The target is the PhnB protein from Dysgonomonas.

Target sequence: MLVKAYITFDGQAEEALNFYREVFNGKIENMIRYGDGKGDTLADQLDESTKNRIENARLDFGNNCFNVSDILPGERFIVGNNIHLDIVFFDDKNVKETFDKLAVGAEIIEPLGAKPFSPNYGNLTDRFGINWSIMQMPKRN

Starting nanobody, numbered sequentially along its chain: QLQLVESGGGLVQAGGSMRLSCAASRNIETYTMGWHRQAPGKQRELVAKILGGIPLYADSVKGRFTISRDNTKNTVYLQMNSLKVEDTAVYYCAAYFRPDGYTYWGQGTQVTVSS

Folding the sequences together gives this model.
């Protein structure tokens, strides 16, 4: 069994996906727009902005992935604060770089730094409203 | 699992009207709902879909058919007016779920338009 995130946006999914591709040095897979039709021709009736919205796309990075989509115009969209995506590092490489990249345009909730439970911990709400925590695992022994 | 049950089909004279209903077993607000049809010996074709609230129609039914949904009743409708003999088919309700990319199908309801 595997748990993975499926992240929704209100028109910013492609921008966010490109941002996360750069942050995580990832690869975008299976990008489908509402205008692509997925084997039907009715999509031609949509306006251009709706056609360009992302119906589904996946970002692959290392052994991780998540999917993104845009809601359709007029669908209910609520940005919450009750879920964080936790990025766990097992060494000190790339911890600060990843946090600093995510921090561009973000609200920093806890600056990256040493805590009693981790040599590097921080959390932020990024410029798209996604909540991230970064944690370097302490060495065992 | 999402279950879809169509109703309202039957026999109607050409030029007549008929309303199909599709009852869903759970909330459909996040689904793209649609109607497909399959005439004998033909491939199943998309007739109409409602994408987030935007109704879209095949050219063959535009102006004659209206798709709508009532999320409080978990129900999708197809109002068919000015029916033609070529509208004779089994009509299927379909639901597309964006997070998994899977399409759920109903069992179908027969519509027969007599001349």
């Amino acid at each position: 069994m595997l748990v993975k995130a499926y992240i929704t946006f209100d028109g910013q999914a492609e921008e966010a996906l490109n941002f996360y591709r750069e942050v995580f040095n990832g690869k975008i897979e299976n990008m489908i727009r509402y205008g692509d039709g997925k084997g039907d021709t009715l999509a031609d009736q949509l306006d251009e902005s709706t056609k360009n919205r992302i119906e589904n796309a996946r970002l692959d990075f290392g052994n991780n992935c998540f999917n993104v989509s845009d809601i359709l115009p007029g669908e209910r969209f609520i940005v919450g604060n009750n879920i964080h995506l936790d990025i766990v590092f097992f060494d000190d490489k790339n911890v600060k770089e990843t946090f600093d990249k995510l921090a561009v345009g973000a609200e920093i909730i806890e600056p990256l730094g040493a805590k009693p439970f981790s040599p590097n911990y921080g959390n932020l709400t990024d410029r798209f409203g996604i909540n991230w925590s970064i944690m370097q695992m302490p060495k065992r022994n | 699992q999402l279950q879809l049950v169509e109703s309202g089909g039957g026999l109607v004279q050409a030029g007549g009207s008929m309303r199909l209903s599709c009852a869903a077993s759970r909330n459909i607000e996040t689904y793209t709902m649609g109607w497909h049809r399959q005439a004998p010996g033909k491939q199943r074709e998309l007739v109409a879909k409602i994408l987030g609230g935007i109704p879209l129609y095949a050219d063959s039914v535009k102006g004659r058919f209206t798709i709508s949904r009532d999320n409080t009743k978990n129900t999708v409708y197809l109002q068919m007016n000015s029916l033609k003999v070529e509208d004779t088919a089994v009509y299927y309700c379909a639901a597309y779920f964006r997070p998994d990319g899977y399409t759920y199908w109903g069992q179908g309801t027969q519509v027969t338009v007599s001349s």

All structures and binding outcomes here are computed predictions, not experimental measurements.

## Trial 1: Lys49His, Leu51Val, Ile54Tyr

In the binder's CDR2, Lys49 forms a salt bridge with target Asp40 and leans on Leu42. Binder Leu51 nestles against target Tyr34, Leu46 and Leu72, while Ile54 meets the same Leu46. Predicted binding by the triple variant trails that of the starting design, which remains the reference. It has no reliable pose, so the lost charge and the altered hydrophobic shapes are all possible causes.

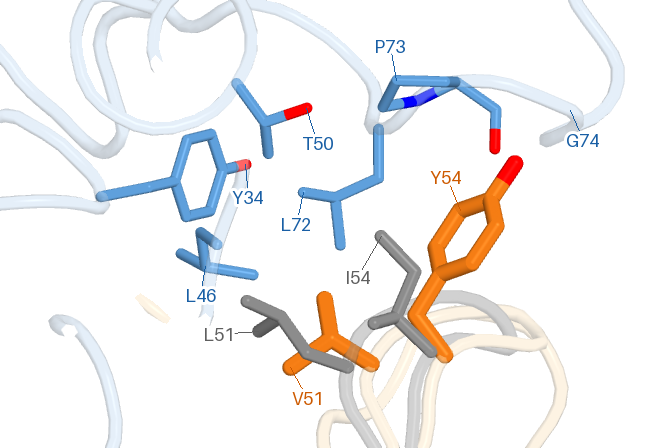
Leu51Val and Ile54Tyr laid onto the earlier pose, with old side chains gray, new ones orange and target residues, including Tyr34, Leu46 and Leu72, blue. The close-ups each come from a single predicted structure, whose polar contacts are dashed; some don't hold up in repeat predictions, and the text doesn't count them.

## Trial 2: Thr30Arg

Thr30, in CDR1, has no lasting contact with the target. Carrying Thr30Arg, the binder is predicted to attach far more firmly, and this becomes the reference. The arginine finds no steady partner either, so contacts do not explain the gain. Attraction to nearby target Glu75 is one possibility.

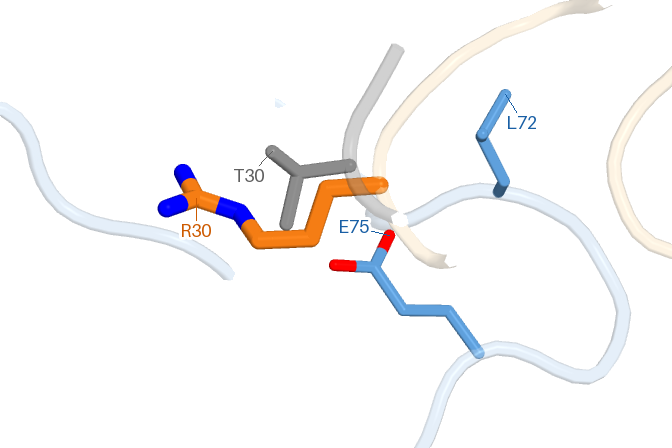
Thr30Arg with target Leu72 and Glu75.

## Trial 3: Gly101Gln

Gly101, in CDR3, has no regular partner on the target. With Gly101Gln in place, the modelled binder underperforms the reference, so glycine stays. The glutamine reaches target Asn56, but that contact may not repay the cost of replacing a flexible glycine in this version of the loop.

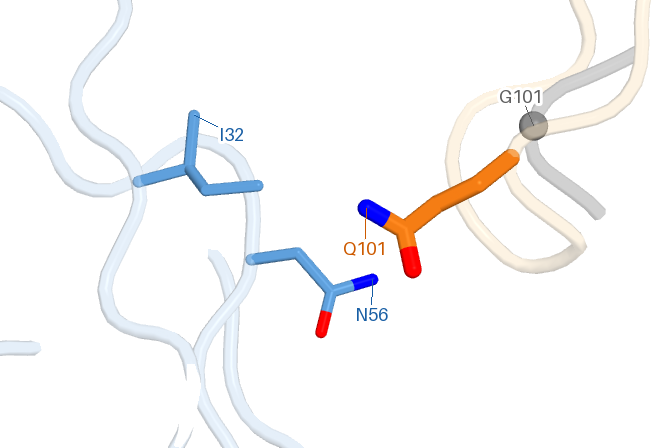
Gly101Gln with target Ile32 and Asn56.

## Trial 4: Gly53Leu, Leu56Asn, Tyr57Met

Within CDR2, Gly53 makes no stable contact, Leu56 lies against target Leu42, Gln45 and Leu46, and the Tyr57 backbone hydrogen-bonds to that Gln45. Where these substitutions are made, predicted affinity falls steeply, and they are dropped. No dependable pose emerges. Putting polar asparagine against the target's leucines could be costly, though this trial cannot separate the three changes.

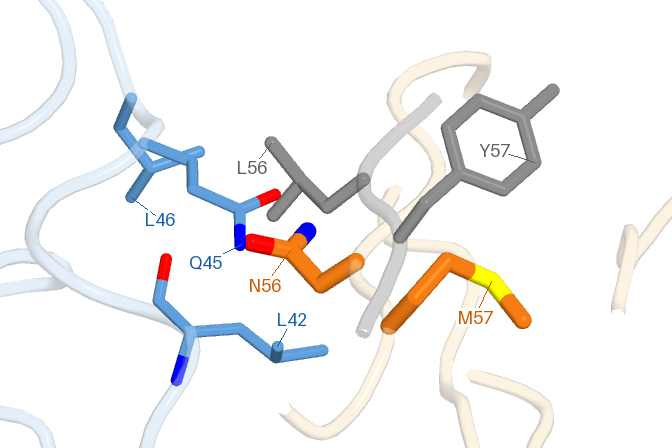
Leu56Asn and Tyr57Met with target Leu42, Gln45 and Leu46.

## Trial 5: Gly53Ser

Binder Gly53, still without a steady partner, now changes alone. All told, the Gly53Ser variant is predicted to bind more strongly, and it becomes the reference. Serine hydrogen-bonds to the backbone of target Pro73 through both its backbone and its hydroxyl, plausibly securing CDR2. Meanwhile, hydrogen bonds from binder Tyr96 to target Glu55 and from binder Arg98 to target Tyr34 disappear.

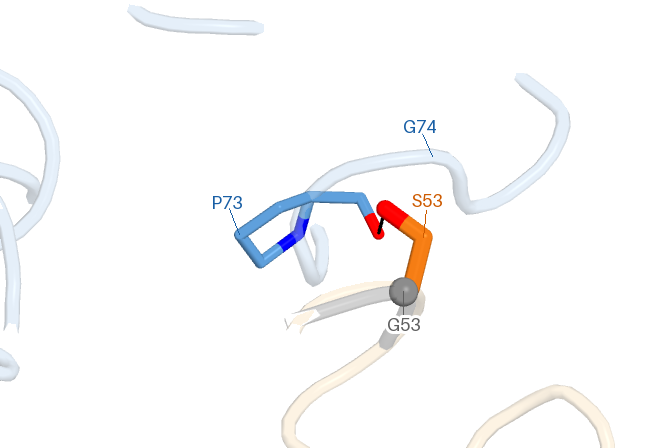
Gly53Ser with target Pro73 and Gly74.

## Trial 6: Glu29Asp, Ile54Tyr, Tyr57Leu

Glu29 in CDR1 hydrogen-bonds to the backbone of target Arg76. In CDR2, Ile54 touches target Leu46 and Pro73, and Tyr57 keeps its backbone bond to target Gln45. Bearing these substitutions, the binder is expected to bind much less strongly, and the reference stands. Without a trustworthy pose, the cause is unclear. Ile54Tyr also features in trial 1, suggesting crowding, but it is not isolated in either case.

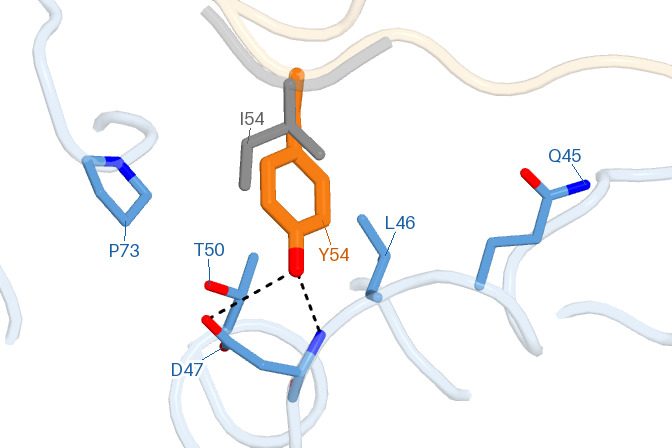
Ile54Tyr with target Leu46, Thr50 and Pro73.

## Trial 7: Ile54Val

This substitution trims a carbon from binder Ile54, which rests against target Leu46 and Pro73. Computed binding resembles that of the reference, which keeps isoleucine. Valine holds on to Pro73 but loses Leu46, so that extra reach seems dispensable.

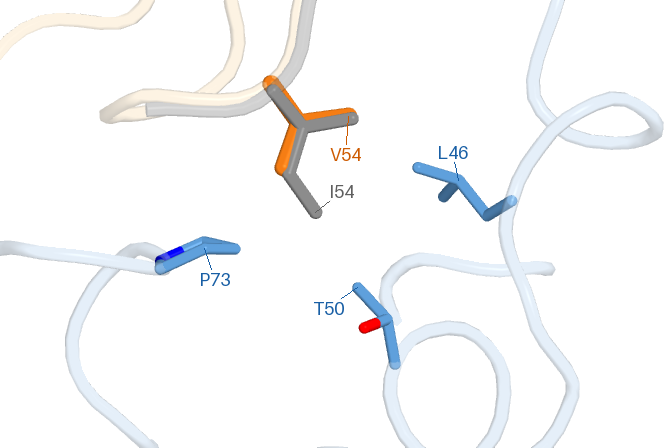
Ile54Val with target Leu46, Thr50 and Pro73.

## Trial 8: Phe97Tyr, Pro99Ile, Tyr102Asp

Of these CDR3 residues, only Pro99 consistently touches the target, at Tyr6. Carrying all three substitutions, the binder is predicted to attach more firmly, and it becomes the reference. Ile99 also sits against Tyr6, while Tyr97 and Asp102 have no steady partners. The binder's framework Leu46 gains a contact with target Asp40. A better fit against the aromatic ring or a changed loop shape might help, but no single substitution can take the credit.

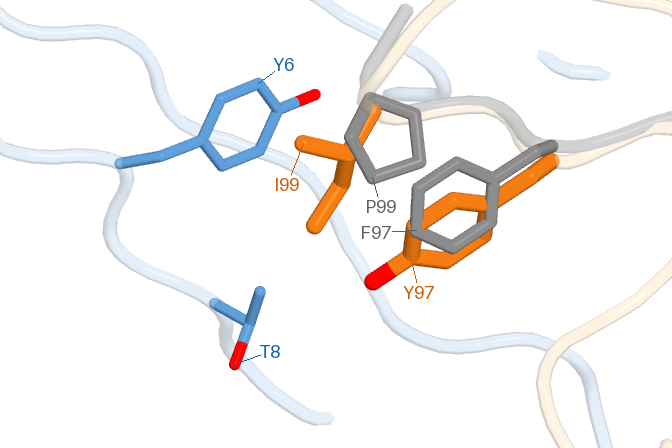
Pro99Ile and Phe97Tyr with target Tyr6 and Thr8.

## Trial 9: Leu51Trp

Binder Leu51 occupies a hydrophobic patch formed by target Tyr34, Leu46, Leu72 and Pro73. With Leu51Trp in place, the modelled binder underperforms the reference, so leucine stays. Tryptophan adds target Leu42 and Ala43 but gives up Pro73, and binder Ile54 loses target Leu46. The large ring probably shifts the interface, at a cost that new links from binder Arg30 to target Glu75 and binder Tyr96 to target Glu55 do not offset.

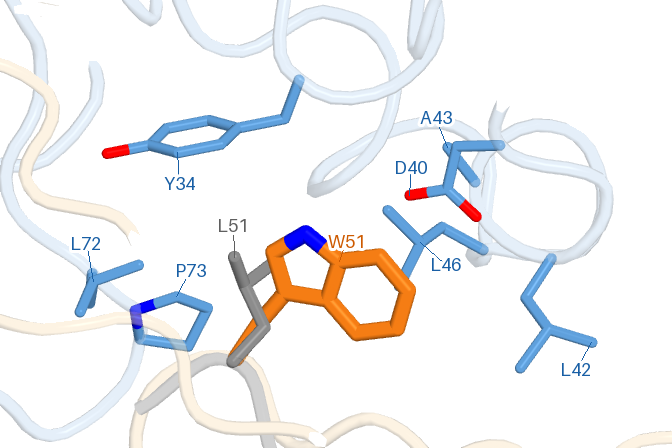
Leu51Trp with target Tyr34, Leu42, Ala43, Leu46, Leu72 and Pro73.

## Trial 10: Tyr96Phe

Tyr96 in CDR3 hydrogen-bonds to target Lys38. Where Tyr96Phe removes its hydroxyl, predicted affinity is preserved, and the reference is unchanged. The ring now lies against target Lys38 and Glu55, with small contact changes elsewhere in CDR1 and CDR3. Packing may compensate for the missing bond.

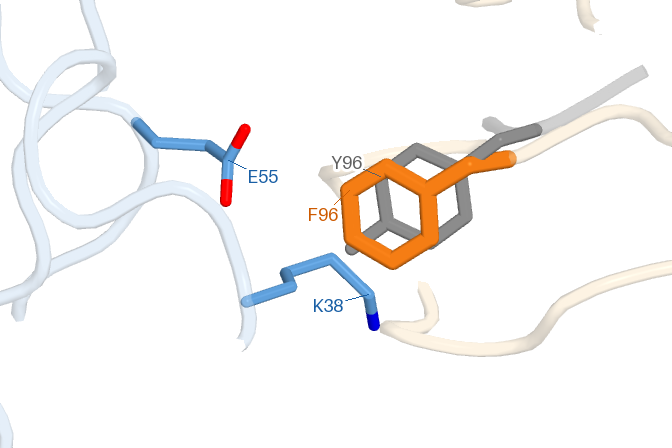
Tyr96Phe with target Lys38 and Glu55.

## Trial 11: Leu56Asp

Binder Leu56 covers target Leu42, Gln45 and Leu46, in and beside a helix. All told, the Leu56Asp variant is predicted to bind far more weakly and is discarded. It settles into no convincing pose. Aspartate likely sacrifices hydrophobic packing and puts a charge against the target's leucines, which also fits the loss in trial 4, where this position is asparagine.

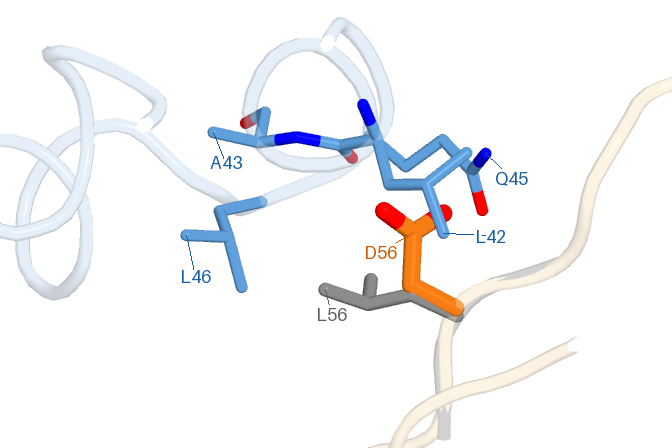
Leu56Asp laid onto the earlier pose, with target Leu42, Gln45 and Leu46.

## Trial 12: Tyr57Ser

Binder Tyr57 engages target Gln45 through its backbone. Bearing Tyr57Ser, the binder is expected to bind with about the same strength, and tyrosine is retained. Serine makes the same hydrogen bond, suggesting that the ring contributes little.

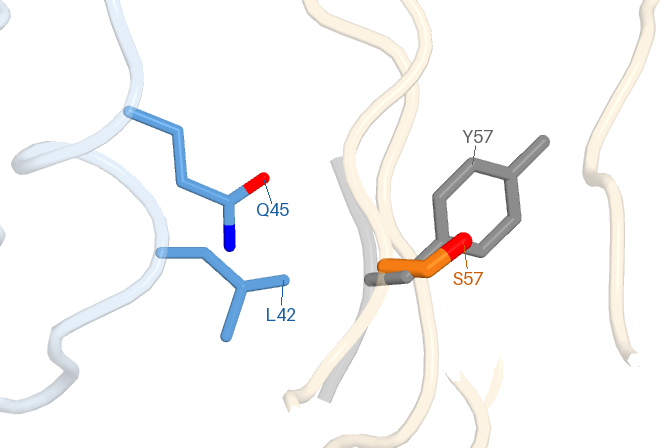
Tyr57Ser with target Leu42 and Gln45.

## Trial 13: Gly101Gln

Gly101 still lacks a steady contact, but now sits in the CDR3 altered in trial 8. With Gly101Gln in place, the modelled binder roughly matches the reference, which keeps glycine. Glutamine only grazes target Asn56, while binder Arg98 gains target Asp70 and Ile71, and binder Tyr96 bonds to target Glu55. The penalty in trial 3 apparently depends on the surrounding sequence.

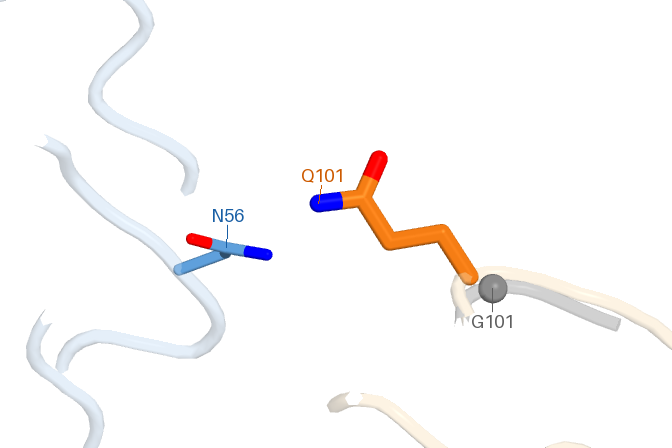
Gly101Gln with target Asn56.

## Trial 14: Ala58Arg

Ala58 in CDR2 just brushes target Leu42. Predicted binding by the Ala58Arg variant resembles that of the reference, and the substitution is not kept. Arginine makes the same glancing contact, so its extra length probably extends into solvent.

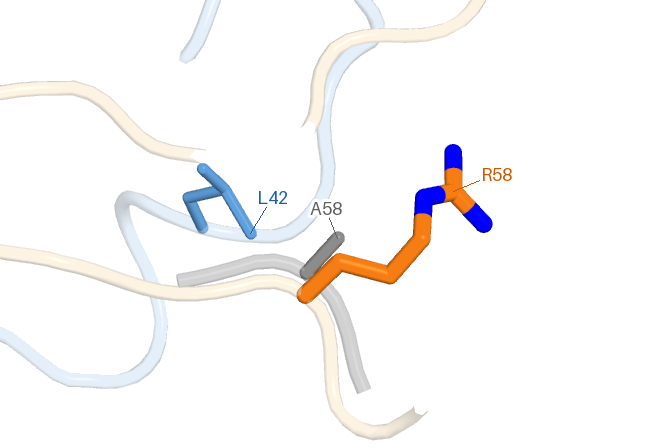
Ala58Arg with target Leu42.

## Trial 15: Ser53Gly

This reverts binder Ser53, which hydrogen-bonds to the backbone of target Pro73. Carrying Ser53Gly, the binder is predicted to attach about as firmly, and serine stays in the reference. Glycine only skims Pro73, binder Leu51 loses target Leu46, and binder Arg98 gains target Ile71. Serine's advantage in trial 5 thus seems to depend on context, perhaps mattering less once CDR3 has changed.

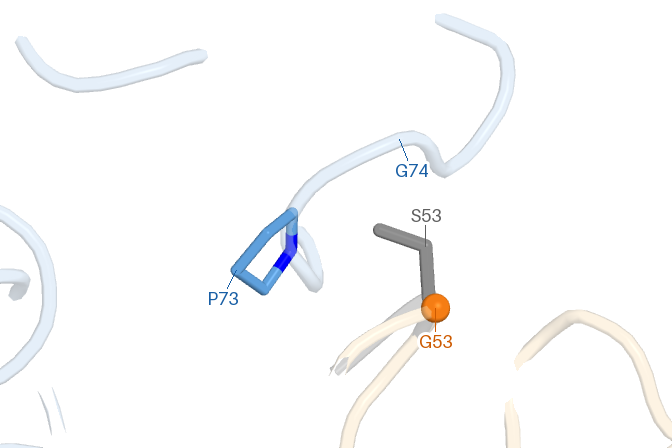
Ser53Gly with target Pro73 and Gly74.

## Trial 16: Tyr57Gly

Here binder Tyr57, whose backbone bonds to target Gln45, loses its side chain entirely. With Tyr57Gly in place, computed binding roughly matches the reference, which is retained. The bond survives, as it does with serine, supporting the view that the main chain does the work here.

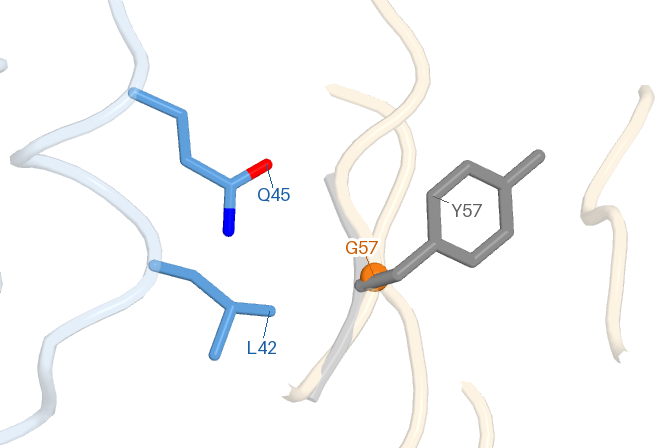
Tyr57Gly with target Leu42 and Gln45.

## Trial 17: Arg98Tyr

Arg98 in CDR3 forms a salt bridge with target Glu75 and a hydrogen bond with target Ser69. Where Arg98Tyr is made, predicted affinity drops sharply, so arginine stays. Tyrosine lies instead against target Ile32, Glu55 and Asn56. Binder Glu29 loses its salt bridge to target Arg76 and sits close to the like-charged Glu75. Removing the positive charge probably unsettles a network spanning CDR1 and CDR3.

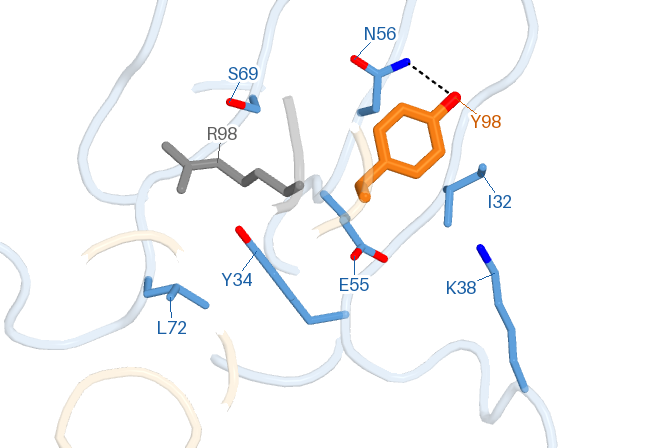
Arg98Tyr with target Ile32, Glu55, Asn56 and Ser69.

## Trial 18: Glu29Arg

Binder Glu29 rests against target Glu75 and Arg76, pairing with the latter's charge and hydrogen-bonding to its backbone. All told, the Glu29Arg variant is predicted to bind more weakly and is set aside. Arginine makes only faint contact with target Leu72. Losing the Arg76 pairing likely outweighs the new contacts CDR3 makes with target Glu55 and Asn56.

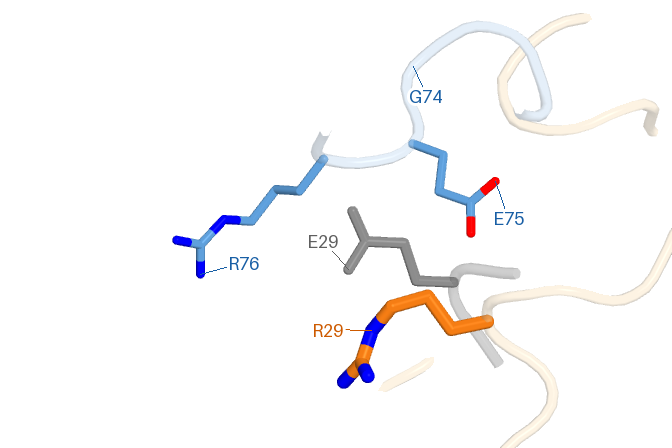
Glu29Arg with target Gly74, Glu75 and Arg76.

## The final design

The best design is the reference from trial 8, carrying Thr30Arg, Gly53Ser, Phe97Tyr, Pro99Ile and Tyr102Asp. It is predicted to bind far more strongly than the starting nanobody, with a confidently modelled interface.

Final sequence: QLQLVESGGGLVQAGGSMRLSCAASRNIERYTMGWHRQAPGKQRELVAKILGSIPLYADSVKGRFTISRDNTKNTVYLQMNSLKVEDTAVYYCAAYYRIDGDTYWGQGTQVTVSS

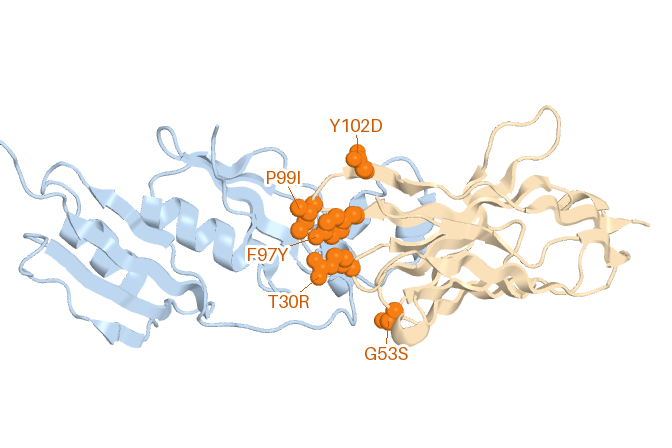
The whole final complex, with the target pale blue, the binder pale orange and side chains that differ from the start as orange spheres.

The predictions favor a CDR2 that presents medium-sized aliphatic side chains to target Tyr34, Leu42, Leu46, Leu72 and Pro73: leucine at binder positions 51 and 56, and isoleucine or valine at 54. Beside this patch they favor complementary charges, with binder Arg98 facing target Glu75 and binder Glu29 facing target Arg76. Binder Lys49 pairs with target Asp40 and binder Ile99 covers target Tyr6, though neither is tested alone. Arginine at binder position 30 brings a large predicted gain without a steady contact, while serine at 53 helps in one background and seems optional in another.

Binder positions 57 and 58 tolerate the single substitutions tried, and 96 accepts phenylalanine as well as tyrosine. The predictions disfavor a bulky ring at 51, an acidic or perhaps any polar residue at 56, charge reversal at 29, and trading the arginine at 98 for a neutral aromatic.